Substitutions in an antibody Fv modeled against an acyl-CoA thioester hydrolase from Bacillota

Target sequence: MNKIAPYERKVFYYETDKMSIMHHSNYIRIFEETRVHFLAQAGMPFEDIEARGILMPVLSVECSYKRPLTFDEPFAVYPEITGFNGTTLKLSYKIYSRKTGELCVEGSSSHCFTDNDLKPLRTKHNYPDIYALFKEYLGIKTGPET

Starting Fv, numbered sequentially along each chain: VH: EVQLQESGPSLVKPSQTLSLTCSVTGDSNSFILWSWIRKFPGNKLEYMGYISTSGDTDYHPSLKSRISITRDTSKNQHYLQLSSVTTEDTATYYCANTQRGYWGEGTLVTVSA VL: DIVLTQSPATLSVTPGDSVSLSCRASQSINKVLHWYQQKSHESPRLLIKYANQSLSGIPSRFSGSGSGTDFTLSINSVETEDFGMYFCQQSKNFPYTFGGGTKLEIK

Predicted starting complex, target first:
């Protein structure tokens, strides 16, 4: 099982408002970047999942904003698989500033697995590799609080 | 580099159990399904089954009554056991991770009295 | 079980020819079809995954296409090292299955 490194980058200029503070809506996009990065590291890139005719629609997203990130500020996102039952997937995200070491954002998302017609899929029988991957990572912490 | 290597007997008598070991060296942390495939005389390939990293198995329907695939994660090995063999089980046996395209060299097993 | 039918069974060519190998599935497998090369006394070598994705280290003369039930492996300007067996394999539904193969041989 591959070790998952946190997703790291800096705040881009276009992501900030007039005060050079990251606009709250961009954290949702950063969660997606983190999921893509997670899957690539886990050995199942998102493009391979899509080639199989499998979609992972977002069912819900939550964010709690504790401290702002500013332009060019380095940050790290620590994901965790917090729920998986073969049909739905839940993640949590913690975003830390690499400049200050402080927790800036907490979030979560939920997803399901569907075919291209958005019909629900059960992964255990027909997608045993997807099933085994998320089952193995369930509850595995990647963040500094662990 | 990841390398897979089959080991076990090359000759098995009918009604006995065929037992093979796959030893994996190198970085196999991205492997999720650990599988056995066999190639019959005449170039027909059959996916026999797998064991997942979570311990779940699935087997070809024609083999379900007599196949077992198990794994020892501490040795980075997985095992094939096929009971009650007949001459129709004569084949070259491969261990593989087909998702990543890693195959062992294969081992010919002949079932003969 | 999903049956994969490969054609032709044998393809005799001269080095430098361009060829196409066919694989047809008995039901839709989307793009979940993979192509292998197997030379005598060697293990299978994965050439193309998910119908059209080349693996690292595979010569660019190999390409794949198709979706659904009809798939093609193309070899542009066959080289002498390309002769051998070619198999398609599906991993959409268990049991995973292989085609019967196409033998690519020198004319």
């Amino acid at each position: 099982m591959n070790k998952i490194a946190p997703y790291e980058r800096k705040v881009f200029y276009y992501e900030t408002d007039k005060m050079s503070i990251m606009h709250h809506s961009n954290y949702i996009r950063i969660f997606e970047e983190t999921r893509v990065h997670f899957l690539a590291q886990a050995g199942m890139p998102f493009e391979d999942i899509e080639a199989r005719g499998i979609l992972m629609p977002v069912l819900s997203v939550e964010c709690s904003y504790k401290r702002p990130l500013t332009f060019d500020e380095p940050f790290a996102v620590y994901p965790e698989i917090t729920g998986f039952n073969g049909t739905t997937l839940k993640l949590s995200y913690k975003i830390y500033s690499r400049k200050t070491g402080e927790l800036c954002v907490e979030g979560s998302s939920s997803h399901c697995f569907t075919d291209n017609d958005l019909k629900p899929l059960r992964t255990k029988h027909n997608y045993p590799d997807i099933y085994a991957l998320f089952k193995e990572y369930l509850g595995i912490k990647t963040g500094p609080e662990t | 580099e990841v390398q897979l290597q089959e080991s076990g007997p090359s000759l098995v008598k009918p009604s006995q159990t065929l037992s093979l070991t796959c030893s994996v060296t190198g970085d196999s942390n991205s492997f999720i399904l650990w599988s056995w495939i066999r190639k019959f005389p005449g170039n027909k390939l059959e996916y026999m089954g797998y064991i997942s990293t979570s311990g779940d198995t699935d087997y070809h329907p024609s083999l379900k009554s007599r196949i077992s695939i198990t794994r020892d994660t501490s040795k980075n090995q997985h095992y094939l056991q096929l009971s009650s063999v007949t001459t129709e089980d004569t084949a070259t046996y491969y261990c593989a991770n087909t998702q990543r395209g890693y195959w062992g060299e294969g081992t010919l097993v002949t079932v003969s009295a | 079980d999903i049956v994969l039918t490969q054609s032709p069974a044998t393809l005799s060519v001269t080095p430098g020819d361009s060829v196409s190998l066919s694989c047809r599935a008995s039901q839709s497998i989307n793009k979940v079809l993979h192509w292998y090369q197997q030379k005598s006394h060697e293990s299978p070598r994965l050439l193309i995954k998910y119908a059209n994705q080349s693996l690292s280290g595979i010569p660019s003369r190999f390409s794949g296409s198709g979706s659904g039930t009809d798939f093609t492996l193309s070899i542009n300007s066959v080289e002498t090292e390309d002769f051998g067996m070619y198999f398609c394999q599906q991993s959409k539904n268990f049991p995973y299955t292989f085609g019967g193969g196409t033998k690519l041989e020198i004319k």

All structures and effects on binding are computational estimates, and none has been tested experimentally.

The first step changes heavy-chain asparagine 29 to arginine and light-chain asparagine 93 to arginine, and predicted affinity is about level. In CDR-H1, Arg29 still lies against target Met1 and Asn2, but of the asparagine's hydrogen bonds it keeps only the main-chain link to Met1. Position 93, in CDR-L3, makes no lasting contact in either form. The starting design remains the parent sequence.

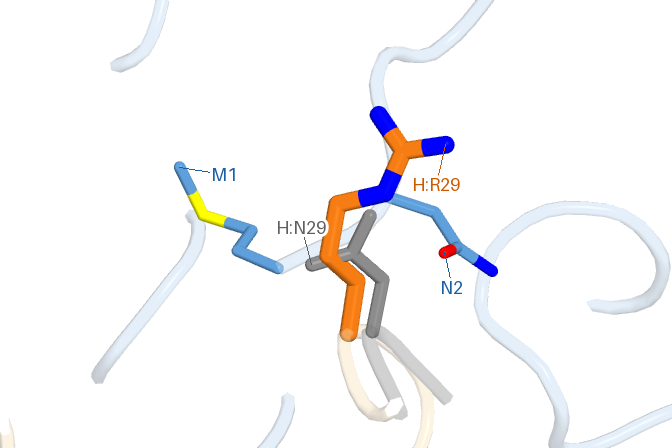
Heavy-chain asparagine 29 to arginine beside target Met1 and Asn2, with the old side chain gray, the new one orange and target residues blue. In every panel, a dashed line is a polar contact in that particular model; only those that persist from model to model count as bonds in the text.

Changing heavy-chain tyrosine 50 and serine 54 both to tryptophan gives a large predicted regression from the parent sequence. In CDR-H2, Tyr50 rests on target Pro128, and Ser54 on Ala132 and Lys135. The variant cannot be placed reliably, perhaps because one or both indole rings crowd this helix.

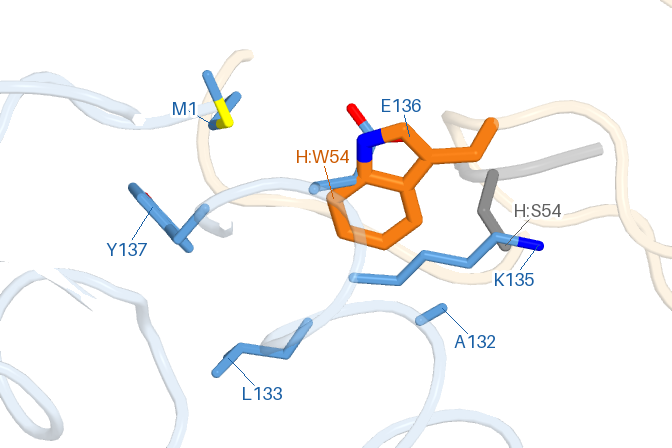
Heavy-chain serine 54 to tryptophan, superimposed on the parent pose near target Ala132, Lys135 and Glu136.

The next step combines heavy-chain isoleucine 32 to leucine with light-chain asparagine 93 to arginine and phenylalanine 94 to tryptophan. The expected effect on affinity is beneficial. Leu32, in CDR-H1, keeps target Asp129 and Leu133 and also reaches Ala132, which heavy-chain Ser54 releases. Neither CDR-L3 substitution makes a stable contact, although neighboring Lys92 gains a hydrogen bond to the target Arg52 backbone. Leucine's branching may suit the helix better, but its contribution is not isolated. All three substitutions enter the parent sequence.

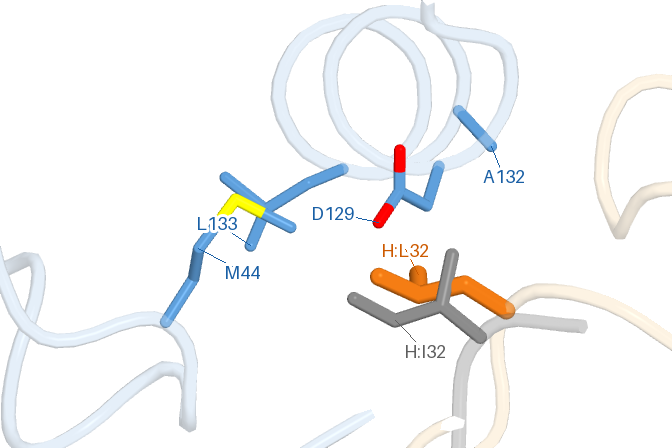
Heavy-chain isoleucine 32 to leucine near target Asp129, Ala132 and Leu133.

Heavy-chain leucine 33 to asparagine, with light-chain lysine 49 to tryptophan, brings a large loss of predicted affinity. Leu33, in CDR-H1, covers target Pro128 and Asp129, while framework Lys49 forms a salt bridge with target Asp48. No dependable pose emerges. The pair removes both a nonpolar surface and a charge, and either could matter.

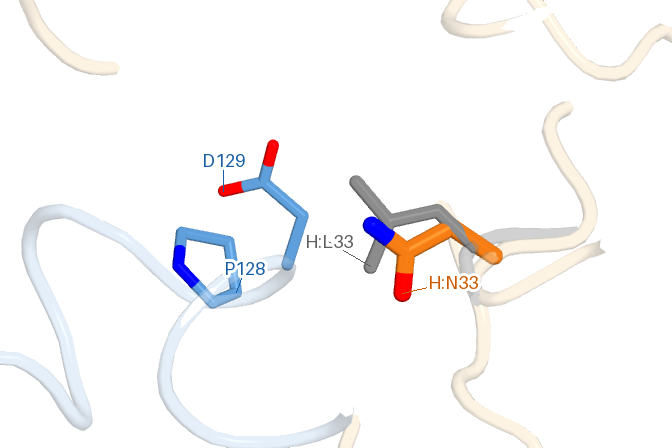
Heavy-chain leucine 33 to asparagine, overlaid on the parent pose with target Pro128 and Asp129.

Heavy-chain serine 30 to asparagine is predicted to bind much like the parent sequence. This CDR-H1 serine only grazes target Asn2, and asparagine adds an equally faint approach to Ala42. The position seems peripheral, and serine stays.

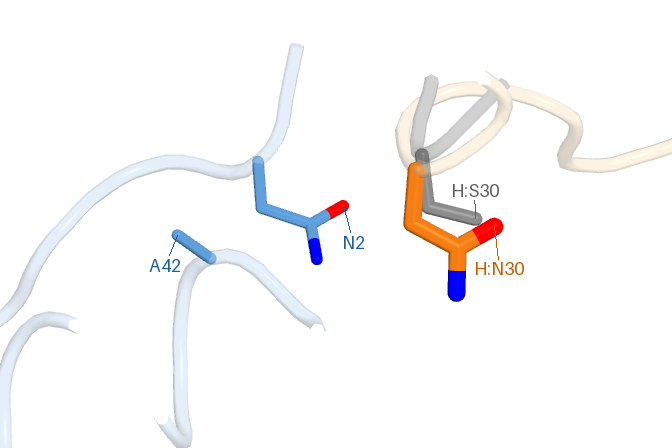
Heavy-chain serine 30 to asparagine beside target Asn2 and Ala42.

For heavy-chain leucine 33 to arginine alone, the expected effect on affinity is strongly detrimental. Arginine could in principle pair with target Asp129, yet the complex no longer models convincingly. Together with the asparagine variant, this suggests that target Pro128 needs a nonpolar partner here.

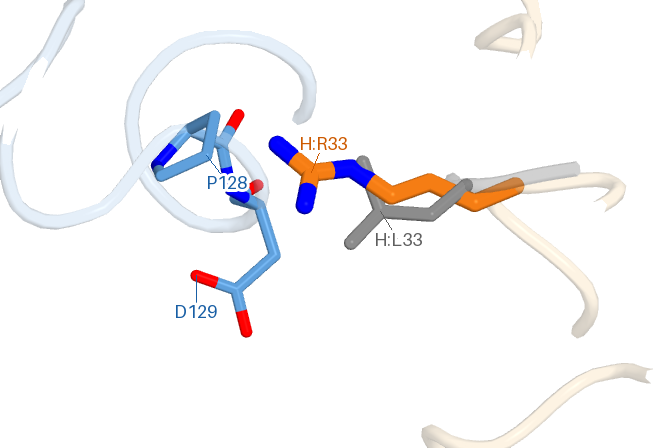
Heavy-chain leucine 33 to arginine with target Pro128 and Asp129.

Heavy-chain serine 52 to glycine causes a large drop in predicted affinity. A marginal CDR-H2 contact with target Ala132 disappears, and distant contacts shift. Light-chain Lys92 bonds to target Tyr127 and light-chain Tyr96 meets Pro128, but light-chain Lys49 and Tyr50 leave Asp48, and heavy-chain Asn29 loses a bond to Met1. The serine's own contact explains little, so glycine may loosen the loop and alter the pose.

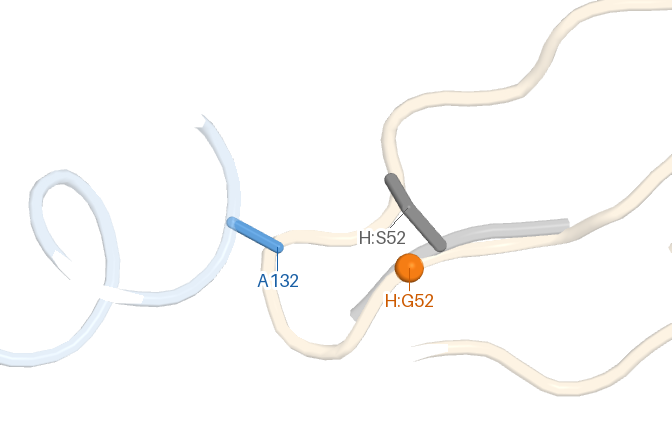
Heavy-chain serine 52 to glycine near target Ala132.

Changing heavy-chain asparagine 29 and aspartate 56 both to tyrosine is modeled as a severe regression. Asn29 hydrogen-bonds to target Met1, whereas Asp56, in CDR-H2, only brushes Lys124 and Tyr131. The variant has no trustworthy pose. Position 29 accepted arginine earlier, so ring bulk or the lost negative charge at 56 may be responsible.

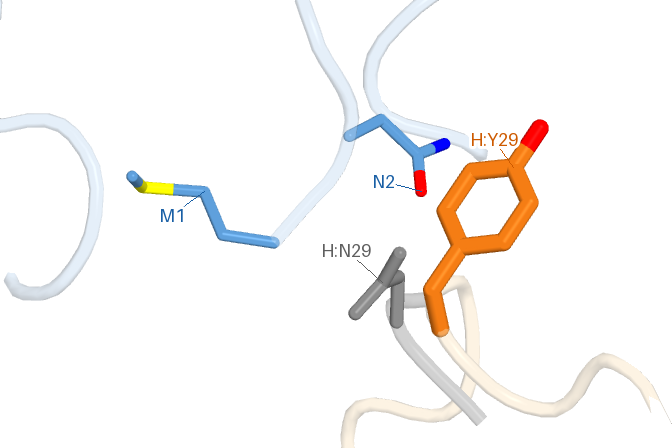
Heavy-chain asparagine 29 to tyrosine beside target Met1 and Asn2.

Light-chain asparagine 30 to tyrosine, with light-chain tyrosine 50 to phenylalanine, has essentially no expected effect on affinity. In CDR-L1, Tyr30 trades a hydrogen bond to the target Arg52 backbone for packing against Arg52 and Gly53, and light-chain Lys92 gains a bond to target Tyr127. Phe50, in CDR-L2, still covers target Asp48, Ala51 and Arg52, suggesting that the ring matters more than the hydroxyl. Neither substitution is kept.

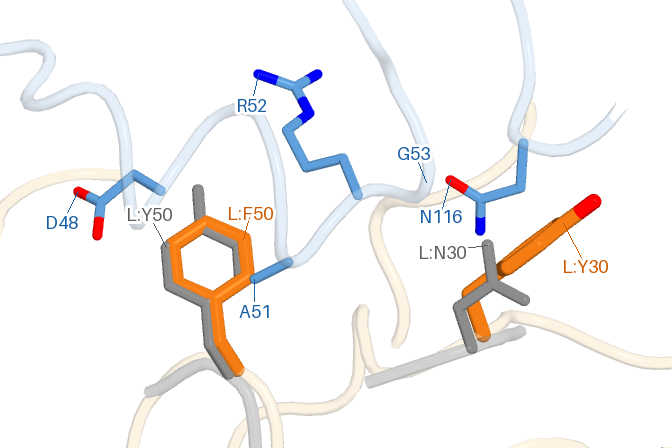
Light-chain tyrosine 50 to phenylalanine and asparagine 30 to tyrosine near target Asp48, Ala51, Arg52 and Gly53.

Light-chain lysine 49 to tyrosine, with light-chain tyrosine 96 to arginine, lowers predicted affinity. The salt bridge to target Asp48 dwindles to a glancing contact. In CDR-L3, Tyr96 only skims target Pro128, but Arg96 brings a positive charge close to target Arg52, and light-chain Lys92 loses its bond to that residue. Repulsion and the lost bonds are all plausible causes.

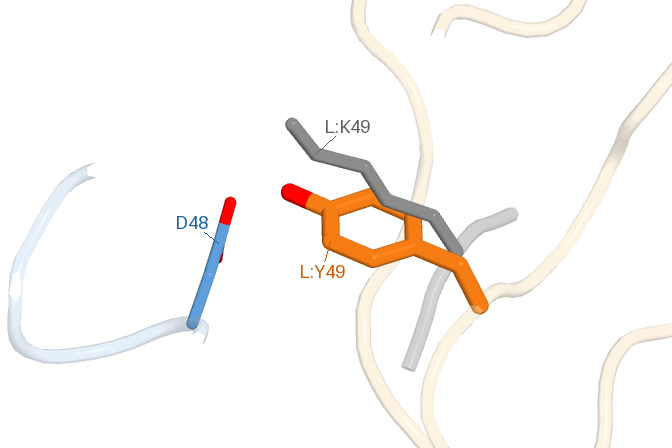
Light-chain lysine 49 to tyrosine beside target Asp48.

Heavy-chain threonine 53 to tyrosine, with light-chain tyrosine 96 to histidine, is computed to fall far behind the parent sequence. Thr53, in CDR-H2, lightly touches target Ala132 and Glu136, and light-chain Tyr96 sits at the edge of Pro128. The variant's placement is uncertain, and these slight contacts do not explain why.

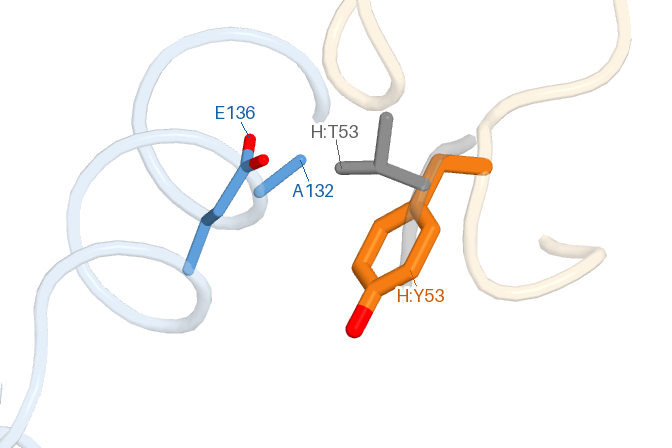
Heavy-chain threonine 53 to tyrosine near target Ala132 and Glu136.

With light-chain valine 32 to aspartate, little effect on affinity is expected. This CDR-L1 residue stays against target Arg52 and adds a salt bridge to it. The cost of drawing a carboxylate out of water may cancel the attraction, and valine is retained.

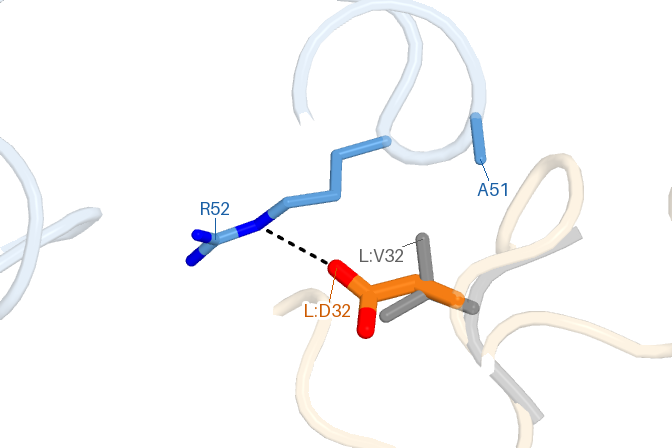
Light-chain valine 32 to aspartate with target Ala51 and Arg52.

Light-chain lysine 92 to valine gives a gain in predicted affinity. Lys92 hydrogen-bonds to the target Arg52 backbone, whereas Val92 bonds to Arg52 through its own backbone and also packs against it. Light-chain Ser91 gains a backbone bond to Arg52, and light-chain Asn30 and Val32 engage target Ala51. Replacing a long cation with a compact nonpolar group probably lets CDR-L3 settle around the arginine. Light-chain Tyr50 leaves Arg52 and the light-chain Lys49 salt bridge is lost, so that bridge appears dispensable. Val92 joins the parent sequence.

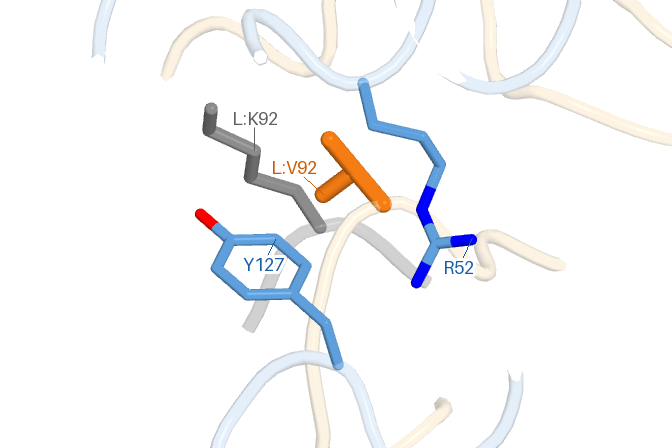
Light-chain lysine 92 to valine near target Arg52 and Tyr127.

Heavy-chain threonine 53 to isoleucine, with light-chain valine 32 to alanine, is a predicted improvement on the parent sequence. Ile53 rests on target Glu136, as threonine now does. Ala32 stays against target Arg52 and forms a main-chain hydrogen bond with Ala51, possibly because its smaller size allows a closer approach. Light-chain Asn30 moves from Ala51 to Arg52, heavy-chain Asp56 switches its salt bridge from target Lys124 to Lys135, and heavy-chain Leu32 leaves Ala132. Both substitutions are kept, with their separate effects unresolved.

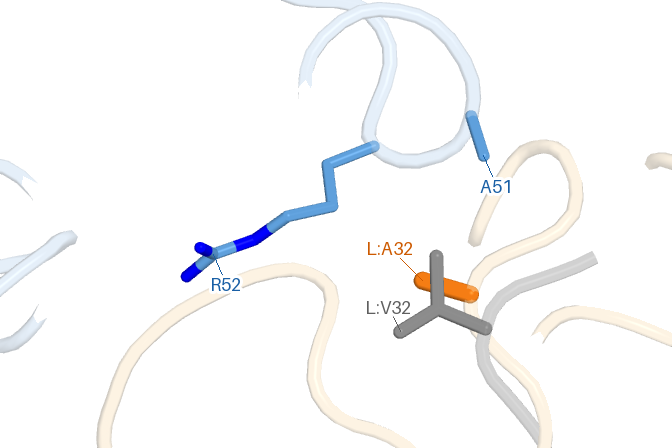
Light-chain valine 32 to alanine beside target Ala51 and Arg52.

This variant is the best overall, with a confidently modeled interface and predicted binding far better than at the start. It carries heavy-chain Leu32 and Ile53 and light-chain Ala32, Val92, Arg93 and Trp94.

Final Fv: VH: EVQLQESGPSLVKPSQTLSLTCSVTGDSNSFLLWSWIRKFPGNKLEYMGYISISGDTDYHPSLKSRISITRDTSKNQHYLQLSSVTTEDTATYYCANTQRGYWGEGTLVTVSA VL: DIVLTQSPATLSVTPGDSVSLSCRASQSINKALHWYQQKSHESPRLLIKYANQSLSGIPSRFSGSGSGTDFTLSINSVETEDFGMYFCQQSVRWPYTFGGGTKLEIK

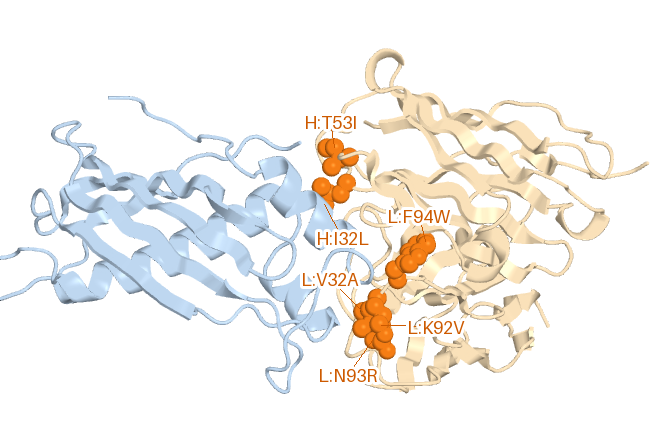
The final complex, with the target pale blue, the Fv pale orange and side chains that differ from the start as orange spheres.

The predictions favor a binder that holds two helical patches. Around target Ala51 and Arg52, they favor compact nonpolar side chains at light-chain 32 and 92, backbone hydrogen bonds from CDR-L1 and CDR-L3, and an aromatic ring at light-chain 50. From target Pro128 to Glu136, they favor leucines at heavy-chain 32 and 33, tyrosine at 50, serine at 52 and 54, isoleucine at 53 and aspartate at 56 facing Lys135. Light-chain Arg93 and Trp94, initially without stable contacts, end up against the adjoining target loop at Asn126, while heavy-chain Asn29 bonds to the target's N terminus.

The clearest substitutions to avoid are arginine at heavy-chain 33 and glycine at heavy-chain 52. Added aromatic bulk in CDR-H2 and a positive charge at light-chain 96 also look unfavorable, though both appear only in combinations. An extra salt bridge to target Arg52 brings no predicted gain by itself, and close packing with backbone hydrogen bonding appears to suit that residue better.